# Designing a minibinder against PrtN

The target is the pyocin activator protein PrtN; the sequence shown may be one domain of it. Every structure and every outcome in these notes is computed, and nothing here has been measured in the laboratory.

Target sequence: MAKFAPTMNTYQMLFIRYMSPVISLETVVKDYLVHMSIEHAKRLGSRQELPFPVARLGEKGKASWVVNLSDLAVYIDKQTAIAQQDHKAMHNN

Starting design, a 94-residue minibinder: SFEEYLEQVKKFLYERMVKDAKKLPDFSEELLKRFEKIFDKLFDKFVKKFNSEKDKILSSSSDETKEEKLEKIRKIAVKYVFELLEELSEEANN

Predicted complex (target, then binder):
Amino acid sequence: MAKFAPTMNTYQMLFIRYMSPVISLETVVKDYLVHMSIEHAKRLGSRQELPFPVARLGEKGKASWVVNLSDLAVYIDKQTAIAQQDHKAMHNN
Amino acid sequence: SFEEYLEQVKKFLYERMVKDAKKLPDFSEELLKRFEKIFDKLFDKFVKKFNSEKDKILSSSSDETKEEKLEKIRKIAVKYVFELLEELSEEANN
């Protein structure tokens, strides 16, 4: 008999963790792109070359890059799906 | 506000509980009513624990910055949500 095991999707876990629907690019780099410098991430973000969209938020001259948690959740889910495929390929002959 | 945050967390957790309960092969409306009673009890416990720890952190006379205190509060929220989910699973499966 199947047991009840309540779950959360990735967006919900991110929202609970960050208490916000958006977070700074600095936070995303610190937590999820640990090998990338913030300077490099900002450069890629300004060209929309990161694996998730970034937006400018704030007043002119003080605006900073932010990431919607829904877009970050899509990125995390894509990376998780690729890892599951790689794991399955390595363990299926 | 923290109150708005907690209401959104309740909505997320309740929606997931209902979706996951409906996947059970022996799902019934009576089962859902039992799960809802357990959820309401556990969520109230979570809110009391969270507010108690949040208030202690915010009122502490440490030299922590406001941002450092908020980060501690965020980590506690995550910890207590996962504890709630574990307790919900344990009580629902009894």

The target site has two parts. One is a loop running from A2 to M8, with F4, P6 and M8 offering greasy surface and T7 offering polar groups. The other is a helix bearing Y11, Q12, F15, I16, R17 and Y18, followed by M19 in a loop. K30 sits nearby on another helix. The binder covers this site mainly with its helices 1 and 3, while helix 2 contributes F35 against F4 and F50 against M19.

Each variant below is compared with the best design so far.

## 1. Y5R and L88H

This variant carries two mutations, Y5R on helix 1 and L88H on helix 3. Together they are predicted to impair binding. In the starting design, binder Y5 lies against target F15, I16 and M19 and hydrogen-bonds to the backbone of I16. R5 leaves I16 and bonds instead to S20 and the backbone of M19. H88 keeps F4 but loses P6. A likely reason is that more polar side chains suit these greasy contacts less well, though the two effects cannot be separated.

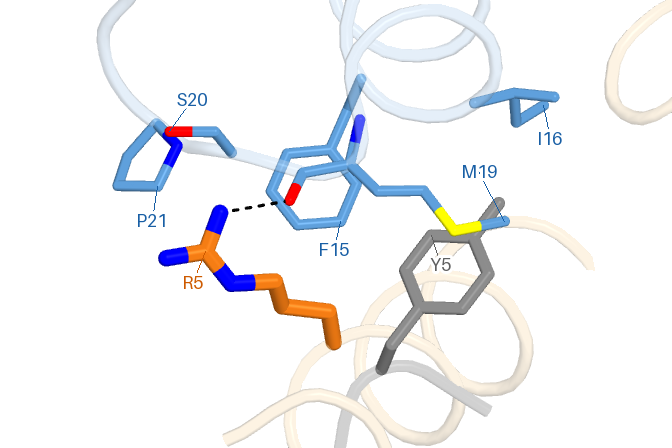
Close-up of Y5R with target residues F15, I16, M19, S20 and P21; the old side chain is gray, the new one orange and the target blue. These views use one predicted model apiece and draw its polar contacts as dashes; the discussion ignores those that don't recur across predictions.

## 2. R74Q and L85Q

Both mutations, R74Q and L85Q, are on helix 3. The pair is predicted to improve binding, and this variant becomes the best design so far. R74 rests against target Y18 and M19; Q74 stays there and adds a hydrogen bond to the backbone of Y18. Q85 keeps the contact L85 makes with P6 but gives up M8. The new hydrogen bond may explain the gain, but the variant doesn't show how much each mutation contributes.

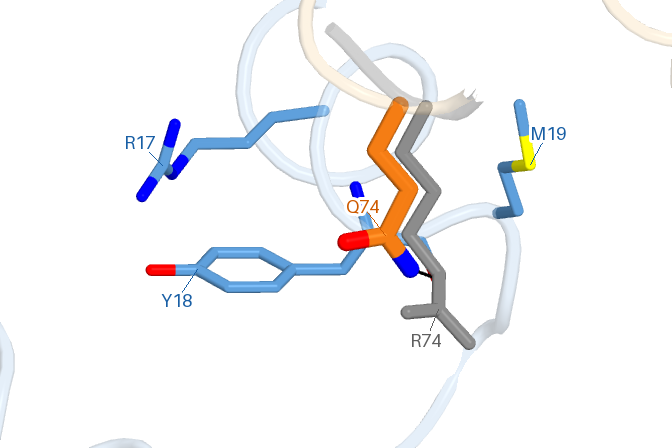
Close-up of R74Q with target residues R17, Y18 and M19.

## 3. F50W and E71D

Here F50W changes helix 2 and E71D changes helix 3. The calculation disfavors the variant, so Q74 and Q85 carry forward without these changes. W50 still covers target M19, as F50 does. E71 forms a salt bridge with target K30, whereas the shorter D71 pairs with R17. Nearby, binder K75 now sits close to R17, and Q74 loses its bond to the backbone of Y18. Two positive charges near each other may account for part of the loss.

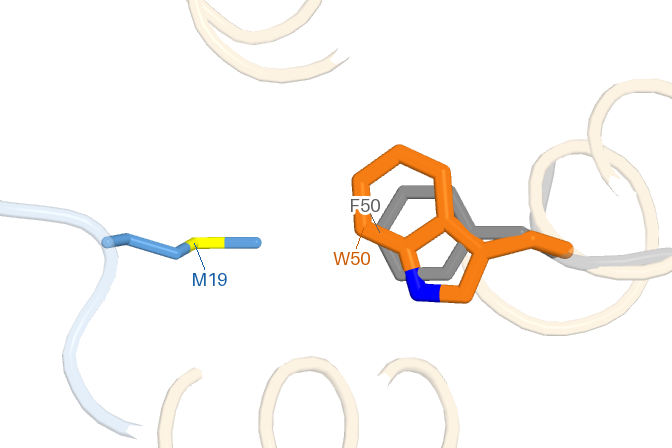
Close-up of F50W with target residue M19.

## 4. Y5Q and L13A

Two helix 1 mutations are combined, Y5Q and L13A. Predicted binding is strongly impaired, and the best design so far stands. Q5 keeps the hydrogen bond to the backbone of target I16 and the contact with M19, but loses F15 and the side chain of I16. L13 sits against M8, which the smaller A13 hardly reaches. The plain inference is lost greasy contact, from either position or both.

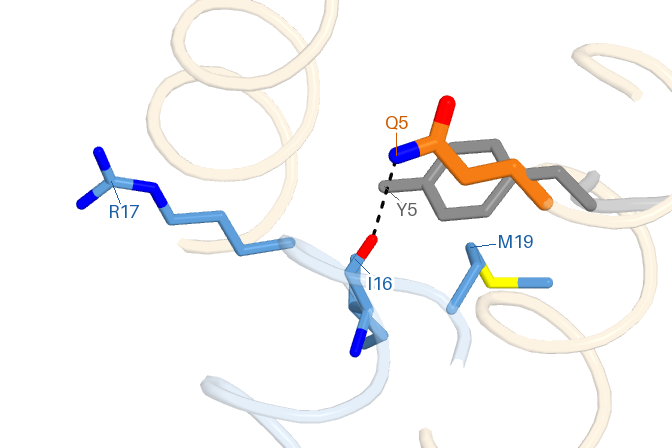
Close-up of Y5Q with target residues I16, R17 and M19, the old binder laid onto the new pose.

## 5. V9R and L24M

V9R falls on helix 1 and L24M in the loop that follows it. The variant is strongly disfavored by the calculation and is not kept. Before the change, V9 lies at the edge of target F15 and I16, and L24 covers F4. Afterward the predicted placement is too uncertain for contacts to be read. A large positive charge beside greasy F15 and I16 is a plausible cause, but the contacts cannot confirm it.

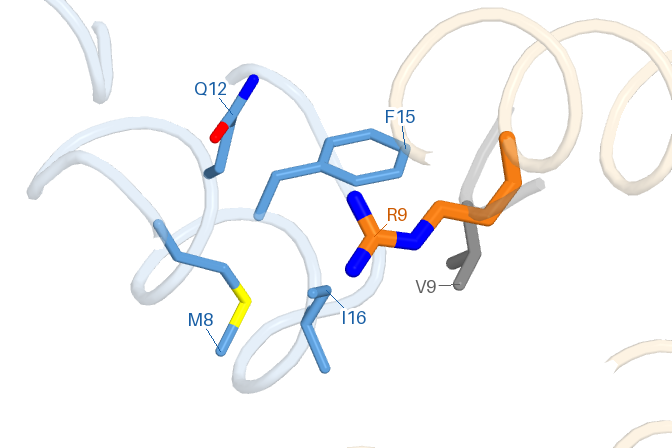
Close-up of V9R with target residues M8, Q12, F15 and I16, the variant laid onto the earlier design's pose.

## 6. Y5H and D20E

Y5H and D20E both alter helix 1. Together they are predicted to impair binding severely, so Y5 and D20 remain. H5 reproduces all of Y5's listed contacts, including the bond to the backbone of target I16. D20 is different: it bonds to both the side chain and the backbone of T7, and the longer E20 loses T7 entirely, keeping only F4 and P6. Those lost hydrogen bonds may matter, although F50 also loses M19 in this variant.

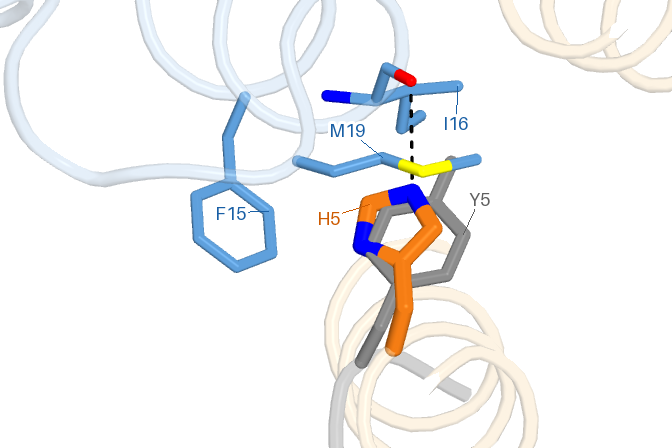
Close-up of Y5H with target residues F15, I16 and M19.

## 7. F12W and L13E

The neighboring mutations F12W and L13E sit on helix 1. Predicted binding falls sharply, and neither is carried forward. W12 stays on target Q12 and F15, trading Y11 for I16. E13 has no steady contact, where L13 covers M8. Elsewhere, Y5 loses F15 and its bond to the backbone of I16. A charged side chain is a poor substitute for a greasy one beside M8, which may contribute, but F12W is not tested separately.

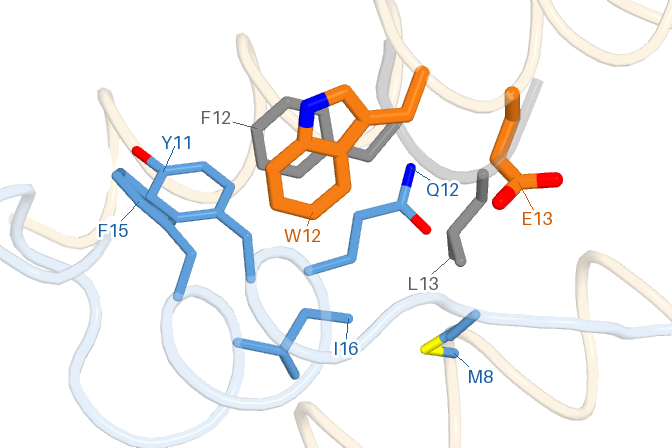
Close-up of F12W and L13E with target residues M8, Y11, Q12, F15 and I16.

## 8. D20V and L24A

This variant joins D20V on helix 1 to L24A in the next loop. The calculation strongly disfavors it. V20 touches only target F4, losing P6, T7 and both hydrogen bonds to T7. A24 has no steady contact, while L24 covers F4. Valine cannot replace aspartate's side-chain hydrogen bonds, and alanine offers less greasy surface than leucine; either loss could be responsible.

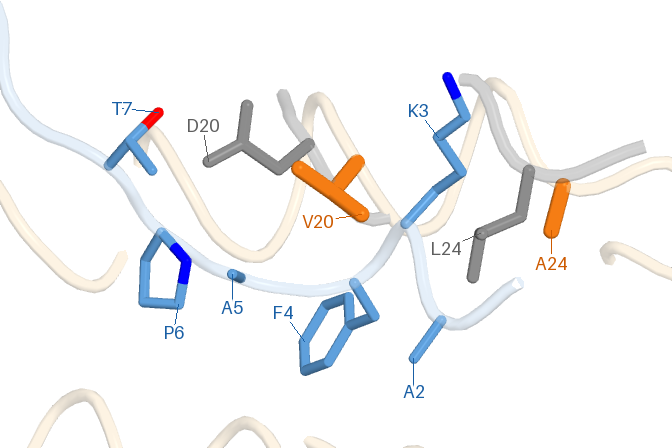
Close-up of D20V and L24A with target residues A2, K3, F4, A5, P6 and T7.

## 9. Q74Y and F82I

On helix 3, Q74Y is paired with F82I. Binding is predicted to be much weaker, and the best design so far is unchanged. Y74 contacts target R17 and M19 but loses Y18, including the hydrogen bond to its backbone. I82 moves from M8 to M13. Contacts also disappear at F2, Y5 and D20, so the damage extends beyond the mutated positions. The missing Y18 bond is one possible reason.

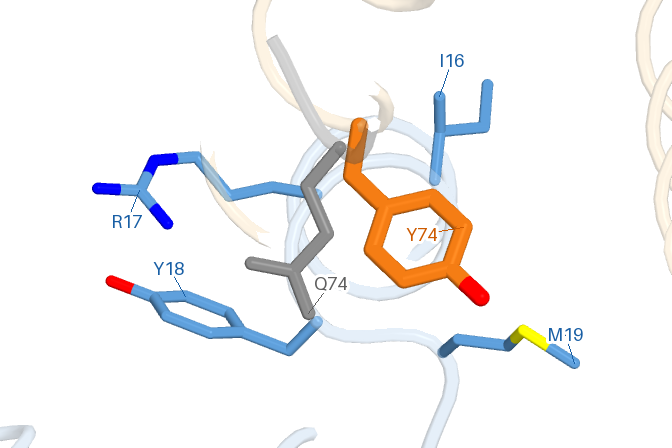
Close-up of Q74Y with target residues I16, R17, Y18 and M19.

## 10. F2Y and D20Q

Both F2Y and D20Q are on helix 1. The prediction is essentially level with the best design so far, which is retained. Y2 still covers target M19. Q20 keeps P6 and the hydrogen bond to the backbone of T7, but loses F4 and the bond to T7's side chain. Keeping the backbone bond may be what makes glutamine tolerable here, unlike the valine and glutamate variants.

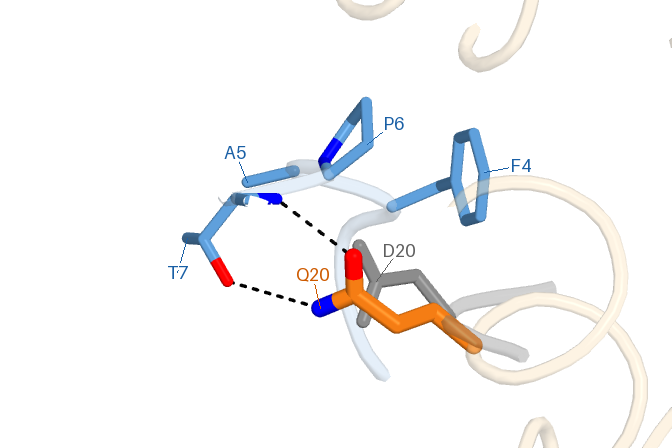
Close-up of D20Q with target residues F4, A5, P6 and T7.

## 11. F82Q and Q85K

F82Q and Q85K are both helix 3 mutations. Predicted binding is about the same, and the earlier design stays. Q82 loses the contact F82 makes with target M8. K85 keeps P6 and reaches M8 as well, though V81 lets go of M8. One reading is that K85 partly compensates for the lost phenylalanine, since a lysine side chain has a long greasy stretch.

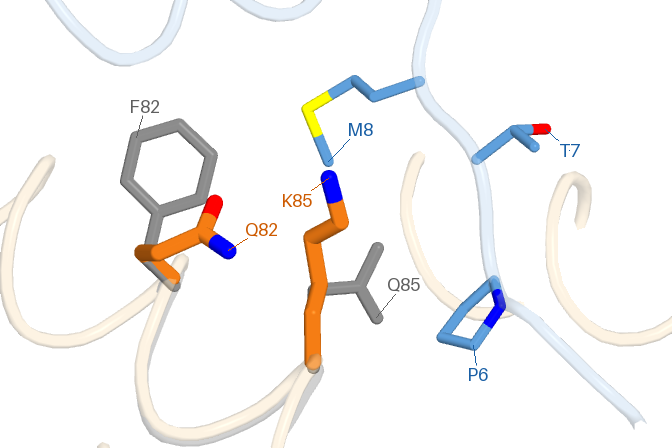
Close-up of Q85K and F82Q with target residues P6, T7 and M8.

## 12. Q8F and S89Y

Q8F changes helix 1, and S89Y changes helix 3. The variant is predicted to impair binding and is set aside. F8 keeps to target F15, just as Q8 does. Y89 spreads over F4, A5 and P6 but loses S89's hydrogen bond to the backbone of F4. The larger aromatic surface may not repay that bond, though Q8F could also contribute.

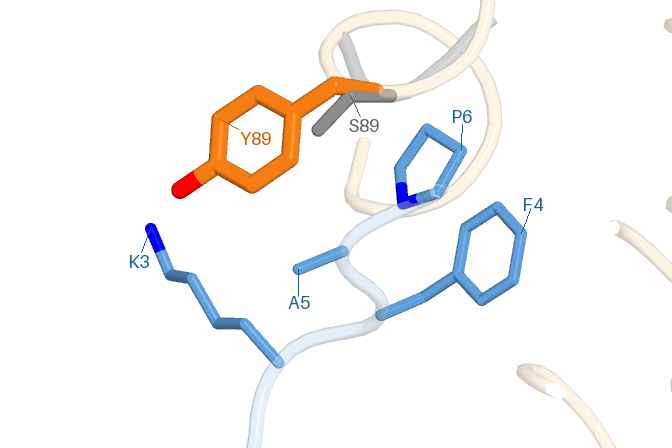
Close-up of S89Y with target residues K3, F4, A5 and P6.

## 13. F50V and Q85F

Helix 2 takes F50V while helix 3 takes Q85F. This combination is strongly disfavored by the calculation. V50 loses the contact F50 has with target M19. F85 gains T7 and M8 beside P6, yet D20 loses F4 and the side chain of T7. Valine is smaller than phenylalanine, which may explain the gap at M19; added greasy contact from F85 doesn't rescue the prediction.

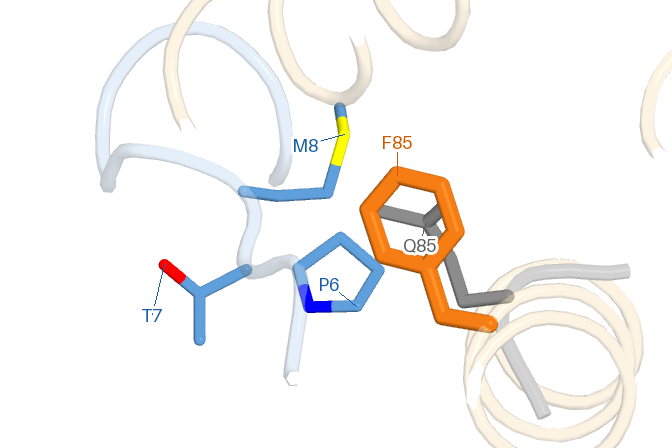
Close-up of Q85F with target residues P6, T7 and M8.

## 14. R16Y and F82L

R16Y on helix 1 comes with F82L on helix 3. Predicted binding is impaired, so R16 and F82 stay. R16 touches target T7 and Q12 and bonds to both the side chain and backbone of T7. Y16 abandons T7, bonding to N9 while still touching Q12. L82 only grazes M8. Losing the T7 bonds is a reasonable suspect, but the mutations are not separated.

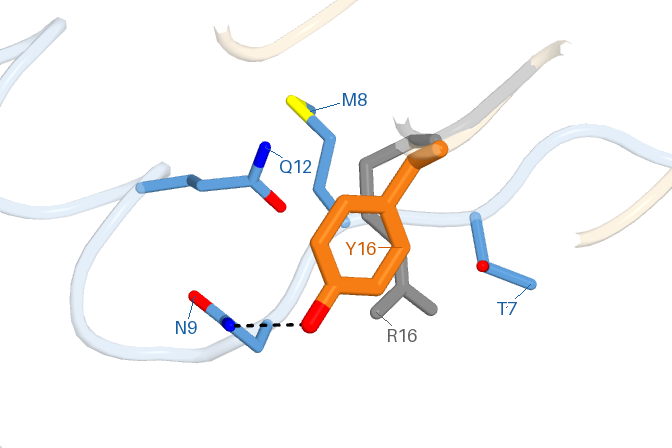
Close-up of R16Y with target residues T7, M8, N9 and Q12.

## 15. F35I and Q74E

F35I is on helix 2 and Q74E on helix 3. The calculation disfavors the pair, leaving the best design so far in place. I35 still covers target F4. E74 keeps M19 but loses Y18 and the hydrogen bond to its backbone. M17 and D20 also lose F4. The lost Y18 bond may be part of the cost.

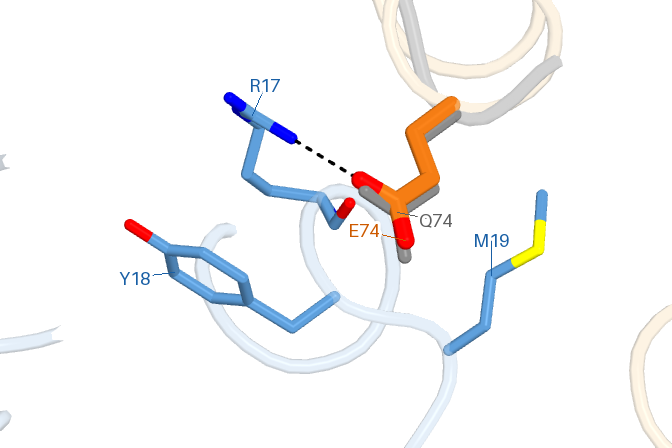
Close-up of Q74E with target residues R17, Y18 and M19.

## 16. R16N and S61D

R16N sits on helix 1 and S61D in a loop. The variant is predicted to improve binding and becomes the best design so far. N16 keeps its contact with target T7 and the hydrogen bond to T7's backbone, while exchanging the bond to T7's side chain for one to Q12. Residue 61 has no steady target contact before or after. The shorter, uncharged asparagine may suit this polar spot, but a contribution from S61D cannot be excluded.

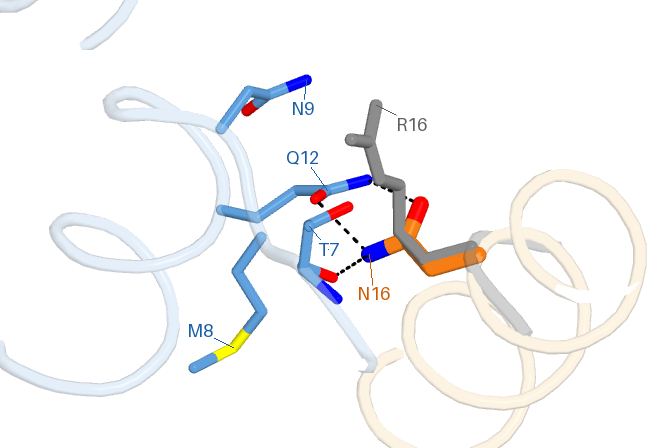
Close-up of R16N with target residues T7, M8, N9 and Q12.

## 17. L13A and A21R

The mutations L13A and A21R both lie on helix 1. Predicted binding is strongly impaired, and the preceding design is kept. L13 covers target M8, and A21 lies at the edge of F4. With both changed, the predicted placement is too uncertain to interpret in detail. Loss of leucine's greasy surface is a plausible factor, as is arginine's charge near F4.

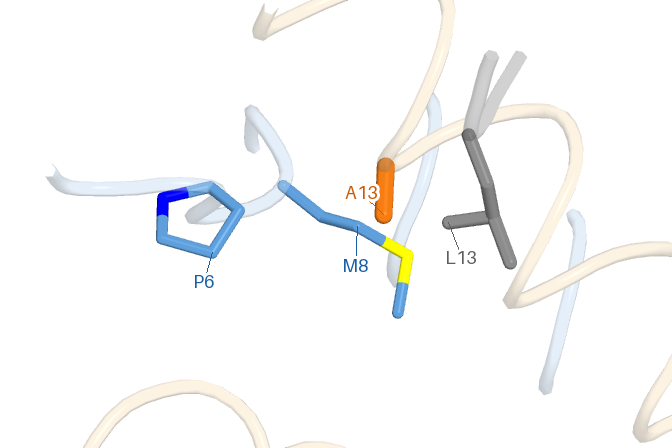
Close-up of L13A with target residues P6 and M8.

## The final design

The overall best is the variant from section 16. It carries R16N, S61D, R74Q and L85Q, and is predicted to bind far better than the starting design.

Final design: SFEEYLEQVKKFLYENMVKDAKKLPDFSEELLKRFEKIFDKLFDKFVKKFNSEKDKILSSDSDETKEEKLEKIQKIAVKYVFELQEELSEEANN

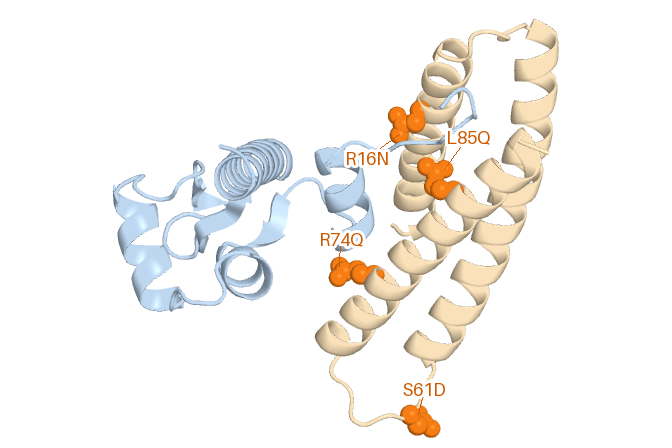
The whole final complex, with the target pale blue, the binder pale orange and the side chains that differ from the start shown as orange spheres.

## What this target wants from a binder

The predictions favor a greasy interface with polar groups at a few chosen points. On helix 1, Y5 serves F15, I16 and M19, and L13 serves M8. Every replacement tried at either position scores worse, though always alongside another mutation. L24 against F4 and F50 against M19 show the same pattern, with the same doubt, so large greasy side chains are the safer choice there.

The polar points need side chains that reach the target's backbone. D20 bonds to T7; glutamine is tolerated, while valine and glutamate appear in much weaker variants. N16 bonds to T7 and Q12, Q74 to Y18, and S89 to F4. At 74, tyrosine and glutamate both lose the Y18 bond and both accompany weaker predictions.

Some positions look more forgiving. Q85 can become lysine in a variant that holds level, although phenylalanine appears in a much weaker one. F82's contact with M8 can be lost without a net penalty when Q85K is present.

The predictions advise against placing arginine at 5, 9 or 21, near greasy target surface, and against trading a backbone hydrogen bond for bulk. Since every variant pairs two mutations, these remain working rules; testing the mutations singly would sharpen them.